Q: The target is a DUF3310 domain-containing protein.

Target sequence: MVNSPPHYNQGAVECIDAIQAQLTTEEFVGYLRGTIAKYNWRLMLKSDPHEDAQKMAWYQAKLIEVLSAE

Starting minibinder: DDESDEDLSEELSESLSYSSLFQIAARIFAEAWLRAEVALERGELEAARYLEQILESAVSILLRVLEKGDREEVEEYIEEVREALSGYR

Modelled complex:
């Protein structure tokens, strides 16, 4: 079983910050929404979807932050 | 044989297996996701924020189902989210 990294949010934040820096806000919202939809679709295909649902929650919270900053 | 399918799909919220609750939450997610897409395309940011909060709740339900959370609490949460989604106009 994969434990959450000690600071899971930190690793994902670094990657997502690089992506965000290369995109407009509108493009970044689209990226977040598409990523979330991908994990939702994967839930139907995997025998152990729990990690994907956790990723959905993480990206969903980020999306709300981005939309609230405007 | 087919006459019970509609009743099954509509009455499952009363006492559902975790598999059925998972599918219900996923359908709520898909509906809210599409409505949020439309709101964002129209520049309706308040609507999009509200719908994205519904999506966050739907993901929380998915996690609770996968973690075998208390079934009655999950069913209540599903009904709250469904009402929030259907009541948004």
């Amino acid at each position: 079983m994969v434990n959450s990294p000690p600071h899971y949010n930190q690793g994902a934040v670094e990657c997502i910050d690089a992506i965000q820096a290369q995109l407009t806000t509108e493009e970044f919202v689209g990226y977040l929404r598409g990523t979330i939809a991908k994990y939702n679709w994967r839930l139907m295909l995997k025998s152990d979807p729990h990690e994907d649902a956790q990723k959905m929650a993480w990206y969903q919270a980020k999306l709300i932050e981005v939309l609230s900053a405007e | 044989d087919d006459e019970s399918d509609e009743d099954l799909s509509e009455e499952l919220s009363e006492s559902l297996s975790y598999s059925s609750l998972f599918q219900i939450a996923a359908r709520i997610f898909a509906e809210a996701w599409l409505r949020a897409e439309v709101a964002l395309e129209r520049g309706e940011l308040e609507a999009a924020r509200y719908l994205e909060q519904i999506l966050e709740s739907a993901v929380s339900i998915l996690l609770r189902v996968l973690e075998k959370g208390d079934r009655e609490e999950v069913e209540e949460y599903i009904e709250e989210v469904r009402e929030a989604l259907s009541g948004y106009r």

A: All structures and binding effects here are computed, and only experiments could confirm them.

Q: What does the mutation Glu52Ala do in the first round?

A: Computed binding goes down sharply. In the starting design, Glu52 on the binder's helix 3 forms a salt bridge with target Arg33, hydrogen-bonds to Gln60 and lies against Leu63 and Leu67. Alanine has neither the charge nor the reach, which probably explains why no reliable complex emerges.

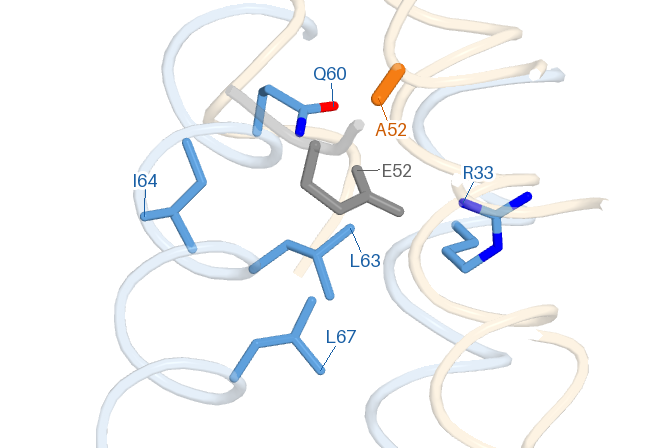
Glu52Ala overlaid on the parent's pose near target Arg33, Gln60 and Leu67, with the old side chain gray, the new one orange and target residues blue. Throughout, dashed lines are the polar contacts of just the one model drawn; some don't hold up in repeat predictions, and the text doesn't count them.

Q: What about Glu52Val with Leu63Ala?

A: The calculation strongly disfavors the pair, and the binding mode becomes uncertain. Valine cannot replace the salt bridge, while alanine trims a helix 3 leucine that covered target Ala53 and Gln54. Either loss could contribute.

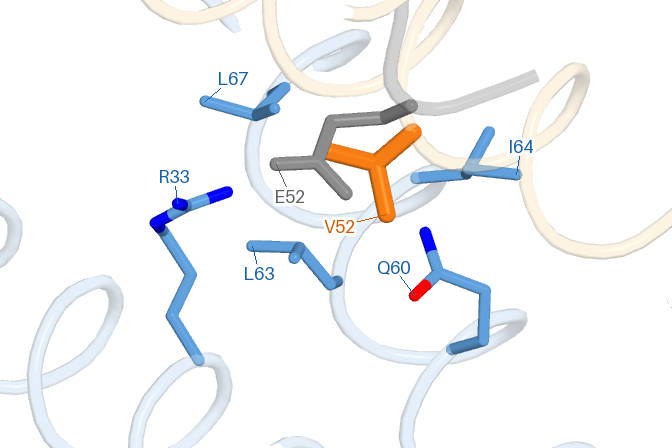
Glu52Val overlaid on the parent's pose, with target Arg33, Gln60, Leu63 and Leu67.

Q: And Glu37Arg?

A: It is expected to reduce affinity greatly. Glu37, on the binder's helix 2, also pairs with target Arg33. No dependable pose is found for the variant, plausibly because an attraction has become a repulsion between positive charges.

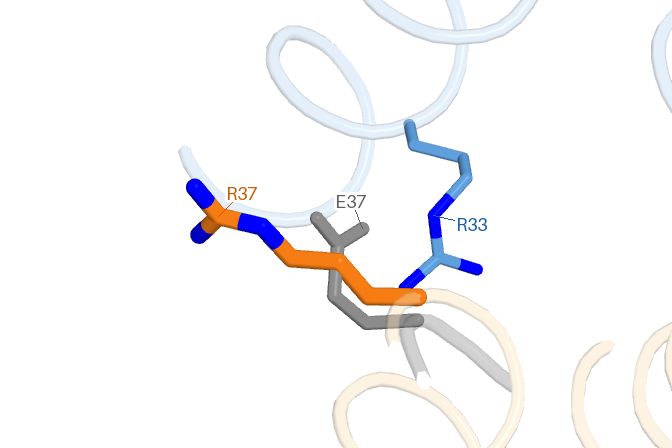
Glu37Arg overlaid on the parent's pose beside target Arg33.

Q: How do Trp33Asp and Glu56Tyr fare together?

A: Computed binding goes down steeply, leaving no clear pose. Binder Trp33, on helix 2, rests against target Arg33 and Ala37 and shares backbone-mediated hydrogen bonds with that arginine. Glu56, on helix 3, lies along target Gln60 and Ile64. Losing the broad indole ring or adding a bulky tyrosine could be responsible.

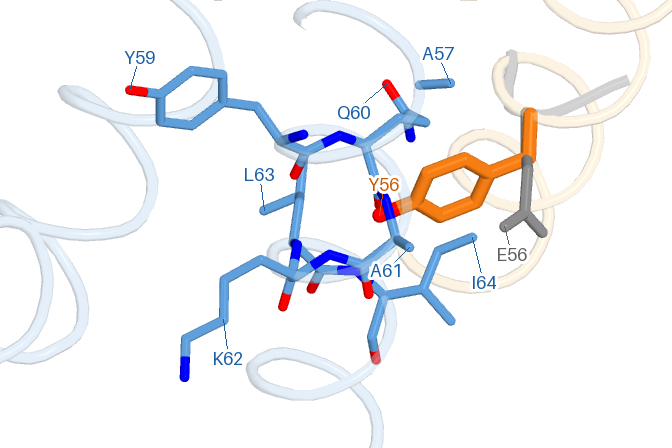
Glu56Tyr overlaid on the parent's pose, with target residues including Ala57, Gln60 and Ile64.

Q: What happens with Phe29Thr?

A: The calculation disfavors it. From helix 2, Phe29 touches target Ile36, Asn40 and Met56. A small, polar threonine probably leaves this largely hydrophobic patch uncovered, and the binder's placement becomes doubtful.

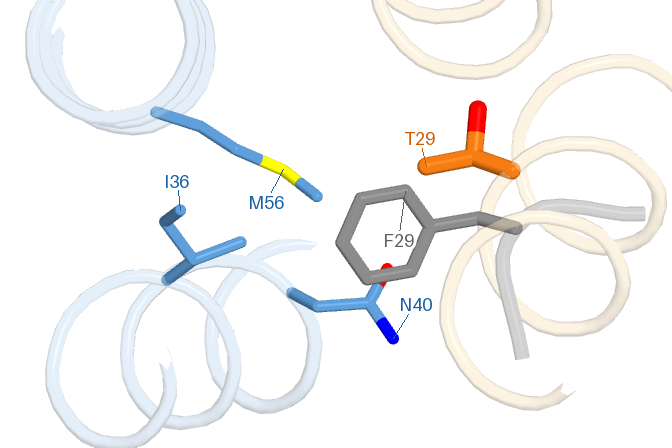
Phe29Thr with target Ile36, Asn40 and Met56.

Q: What about Phe29Trp with Glu37Asp?

A: This pair is expected to enhance affinity, and the variant becomes the parent sequence. Trp29 keeps the phenylalanine's partners and adds target Ala37, while the shorter Asp37 still pairs with Arg33. Binder Leu40 and Leu45 pick up target Val29 and Glu70, respectively, though Trp33 loses its hydrogen bond to the target backbone. The larger ring may fill the patch better, but the two mutations' contributions cannot be separated.

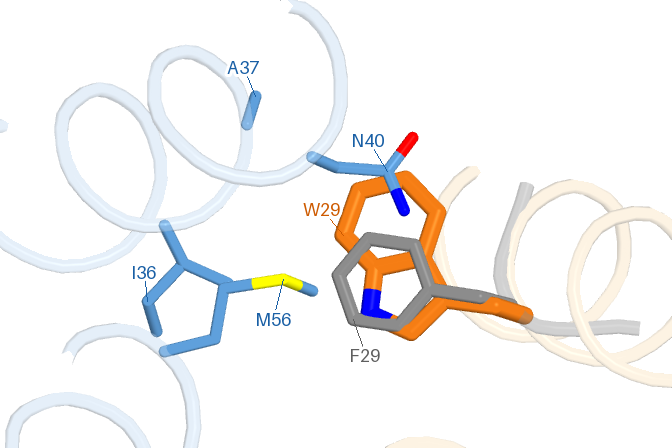
Phe29Trp with target Ile36, Ala37, Asn40 and Met56.

Q: The next round combines Trp33Arg and Leu66Met. What is the result?

A: A large reduction in affinity is expected, with no trustworthy pose. The binder's new arginine would put positive charge where tryptophan lay against the target's own Arg33. On helix 3, a more flexible methionine replaces the leucine touching target Pro49 and His50. Repulsion is a plausible cause, though neither mutation is isolated.

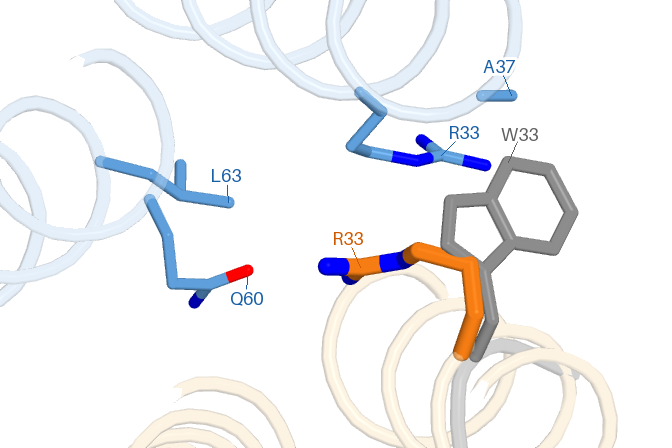
Trp33Arg with target Arg33, Ala37, Gln60 and Leu63.

Q: And Trp33Leu with Asp37Ala?

A: Computed binding goes far down, and the complex is poorly defined. Both binder positions engaged target Arg33, so it presumably suffers from losing an aromatic face and a charge partner at once.

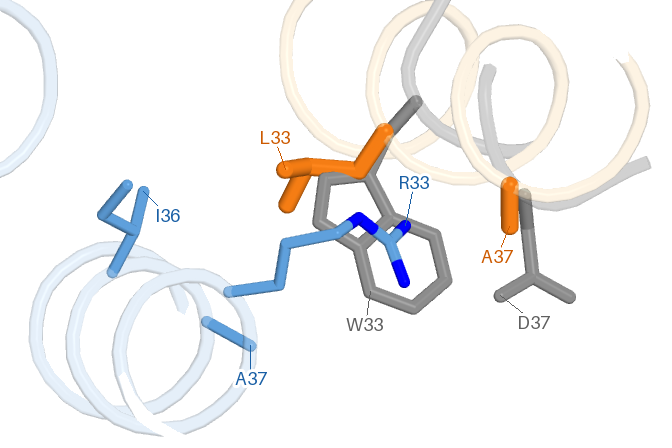
Trp33Leu and Asp37Ala with target Arg33, Ile36 and Ala37.

Q: What do Arg49Tyr and Glu52Tyr do?

A: They are heavily disfavored by the calculation, which settles on no convincing pose. Binder Arg49, on helix 3, touched target Leu67 and hydrogen-bonded to its backbone. Its role is hard to judge here, since tyrosine at 52 also removes the salt bridge to Arg33.

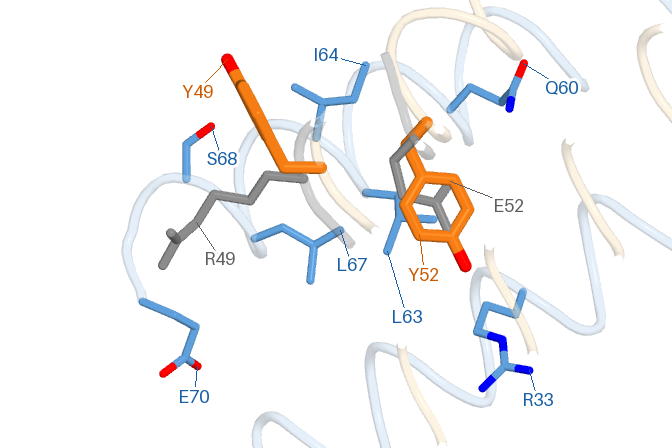
Arg49Tyr and Glu52Tyr with target residues including Arg33, Gln60 and Leu67.

Q: How about Phe22Leu with Leu63Val?

A: Computed binding is essentially unchanged, so the parent sequence stays. On helix 2, residue 22 trades target Leu43 and Met44 for Pro49, while Val63 still reaches Ala53 and Gln54. Binder Ala26 gains contacts with target Asn40 and Met44, and Trp33 recovers its lost hydrogen bond, but Trp29 leaves Ala37 and Leu40 leaves Val29. The gains and losses may simply balance.

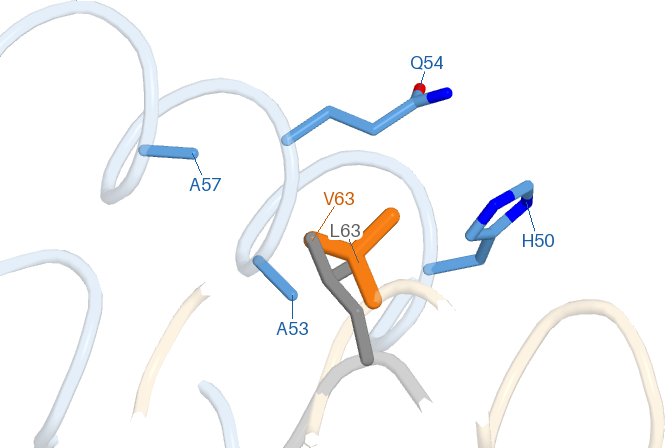
Leu63Val with target His50, Ala53, Gln54 and Ala57.

Q: What does Trp29Leu do?

A: It is expected to reduce affinity substantially, and no reliable pose remains. Tryptophan spanned target Ile36, Ala37, Asn40 and Met56. Leucine is hydrophobic too, so this result, alongside threonine's, suggests that the patch needs a large aromatic surface.

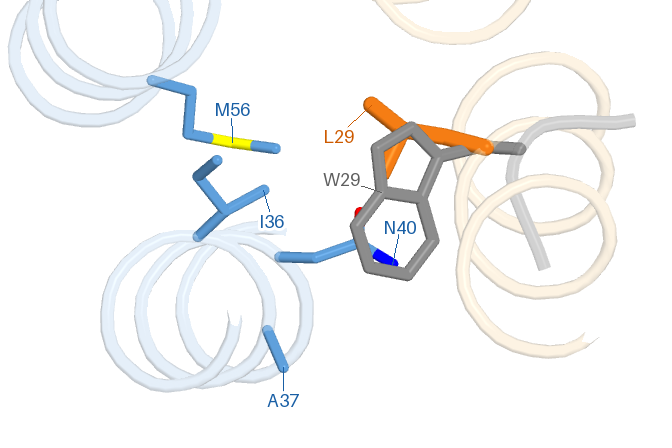
Trp29Leu with target Ile36, Ala37, Asn40 and Met56.

Q: And Trp33Asp with Glu52Ala?

A: The calculation strongly disfavors them and cannot place the binder with confidence. An aspartate at 33 might in principle pair with target Arg33, but it evidently does not make up for losing both the tryptophan ring and Glu52's polar network.

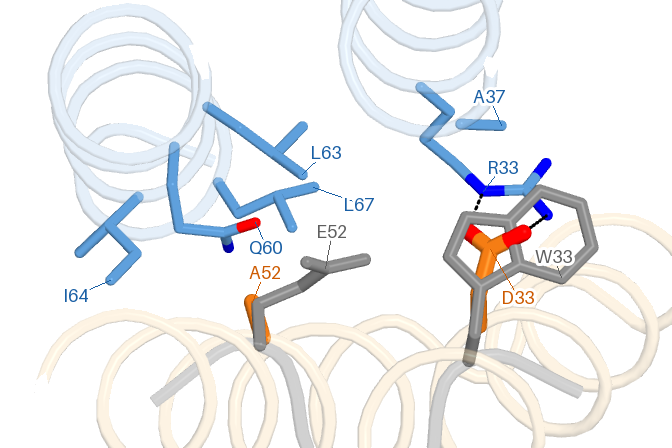
Trp33Asp and Glu52Ala with target residues including Arg33, Ala37 and Gln60.

Q: What comes of Glu56His with Glu67Asp?

A: Computed binding goes down markedly, with the pose unresolved. These helix 3 glutamates lay against target Gln60 and Ile64 (Glu56) and hydrogen-bonded to His50 (Glu67). A histidine ring may fit poorly, or aspartate may fall short of His50.

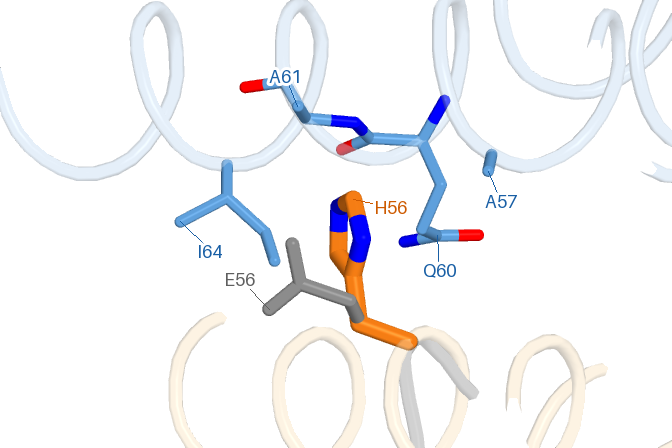
Glu56His overlaid on the parent's pose, with target Ala57, Gln60, Ala61 and Ile64.

Q: What about Leu45Ala?

A: Affinity is expected to be reduced. Binder Leu45, on helix 3, touched target Glu70, whereas alanine makes no lasting contact. Trp33 regains its hydrogen bond to the target backbone and binder Gln53 meets target Ile64, but these apparently do not compensate.

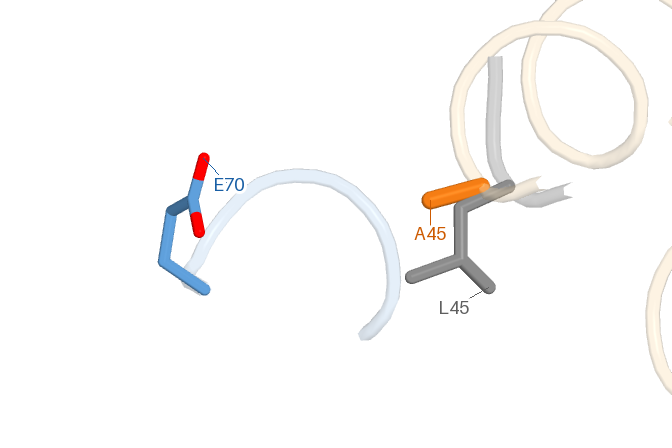
Leu45Ala with target Glu70.

Q: How do Phe22His and Leu63Phe fare?

A: The pair is disfavored by the calculation. His22 gives up target Leu43 and Met44, instead touching Pro49 and hydrogen-bonding to the backbone of Lys46. Phe63 keeps Ala53 and Gln54. Binder Gln23 and Ala26 gain hydrogen bonds to target Met44 and Asn40, while Leu40 loses Val29 and Leu45 loses Glu70. This mixed exchange does not clearly explain the decline.

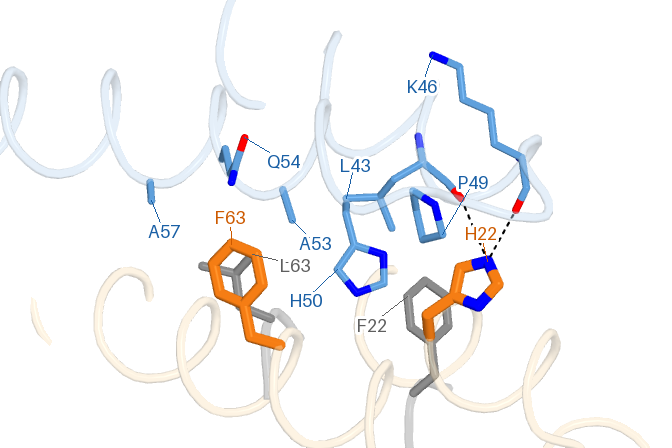
Phe22His and Leu63Phe with target residues including Leu43, Lys46, Pro49, Ala53 and Gln54.

Q: And Ser19Asp?

A: Computed binding goes up sharply, making this the new parent sequence. Ser19, on helix 2, had no stable partner, but aspartate forms a salt bridge with Lys46 in a target loop. Binder Phe22 now also touches that lysine and Ala26 reaches Met44, although Trp29 loses Ala37. The added charge pair likely anchors this end of the helix.

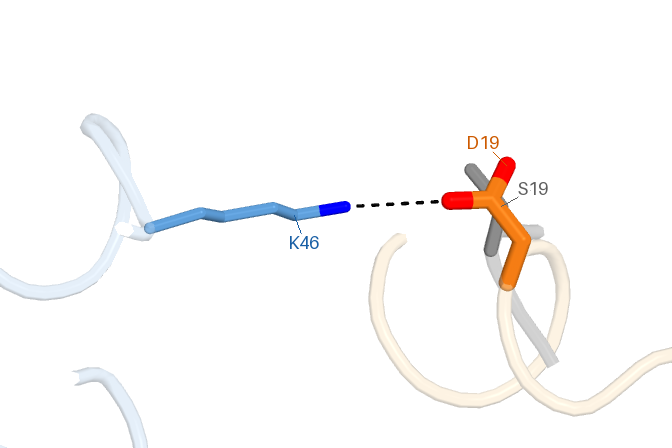
Ser19Asp with target Lys46.

Q: What happens with Ala26Ser and Arg49Leu?

A: The calculation favors them, and both join the parent sequence. On helix 2, Ser26 only grazes target Met44, which alanine rested against. Leu49 gives up arginine's hydrogen bond and contact with target Leu67 and settles against Ile64. That hydrophobic match could explain the gain, but neither mutation appears alone.

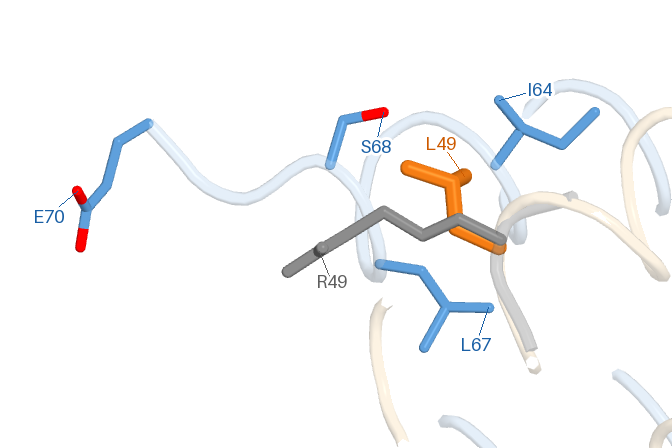
Arg49Leu with target Ile64, Leu67, Ser68 and Glu70.

Q: What about Trp33Asn with Glu52Ala?

A: They are expected to reduce affinity greatly. Asn33 hydrogen-bonds to target Arg33 but lacks tryptophan's close fit against it and Ala37. Ala52 keeps only a backbone hydrogen bond to Gln60, losing the salt bridge and both leucine contacts. Binder Leu49 now reaches target Leu67, which seems too little to offset these losses.

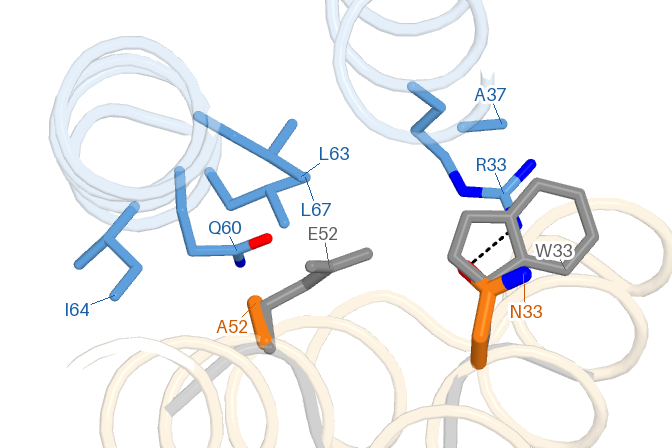
Trp33Asn and Glu52Ala with target residues including Arg33, Ala37, Gln60 and Leu67.

Q: Which design is best overall?

A: The one carrying Ser19Asp, Ala26Ser, Phe29Trp, Glu37Asp and Arg49Leu. Its computed binding is far above the starting design's, and its interface is predicted with confidence.

Final sequence: DDESDEDLSEELSESLSYDSLFQIASRIWAEAWLRADVALERGELEAALYLEQILESAVSILLRVLEKGDREEVEEYIEEVREALSGYR

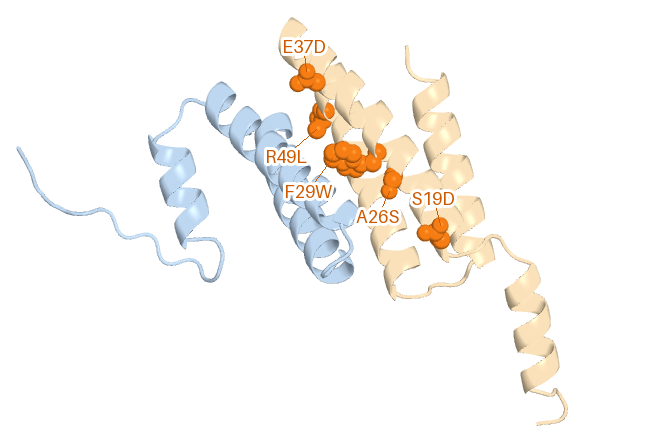
The whole final complex, with the target pale blue, the binder pale orange and side chains that differ from the start as orange spheres.

Q: What does this target want from a binder?

A: The predictions favor acidic side chains facing its positive charges: Asp19 for target Lys46, and Glu52 plus aspartate or glutamate at 37 for target Arg33. They also favor a large aromatic at binder position 29, covering target Ile36, Asn40 and Met56. Trp33 looks worth keeping against target Arg33 and Ala37, although it is only ever changed alongside another residue.

Around this core, the favored design sets Phe22 against target Leu43, Met44 and Lys46, Leu40 against Val29 and Arg33, and Leu49 against Ile64. Binder Val59, Leu63 and Leu66 cover the target helix from Pro49 to Ala57, flanked by Glu56 at Gln60 and Ile64 and by Glu67 at His50. Positions 22 and 63 accept smaller hydrophobic residues together without a computed gain.

The predictions argue against positive charge facing target Arg33, removing the acid at 52, small or aliphatic residues at 29, and trimming Leu45 to alanine.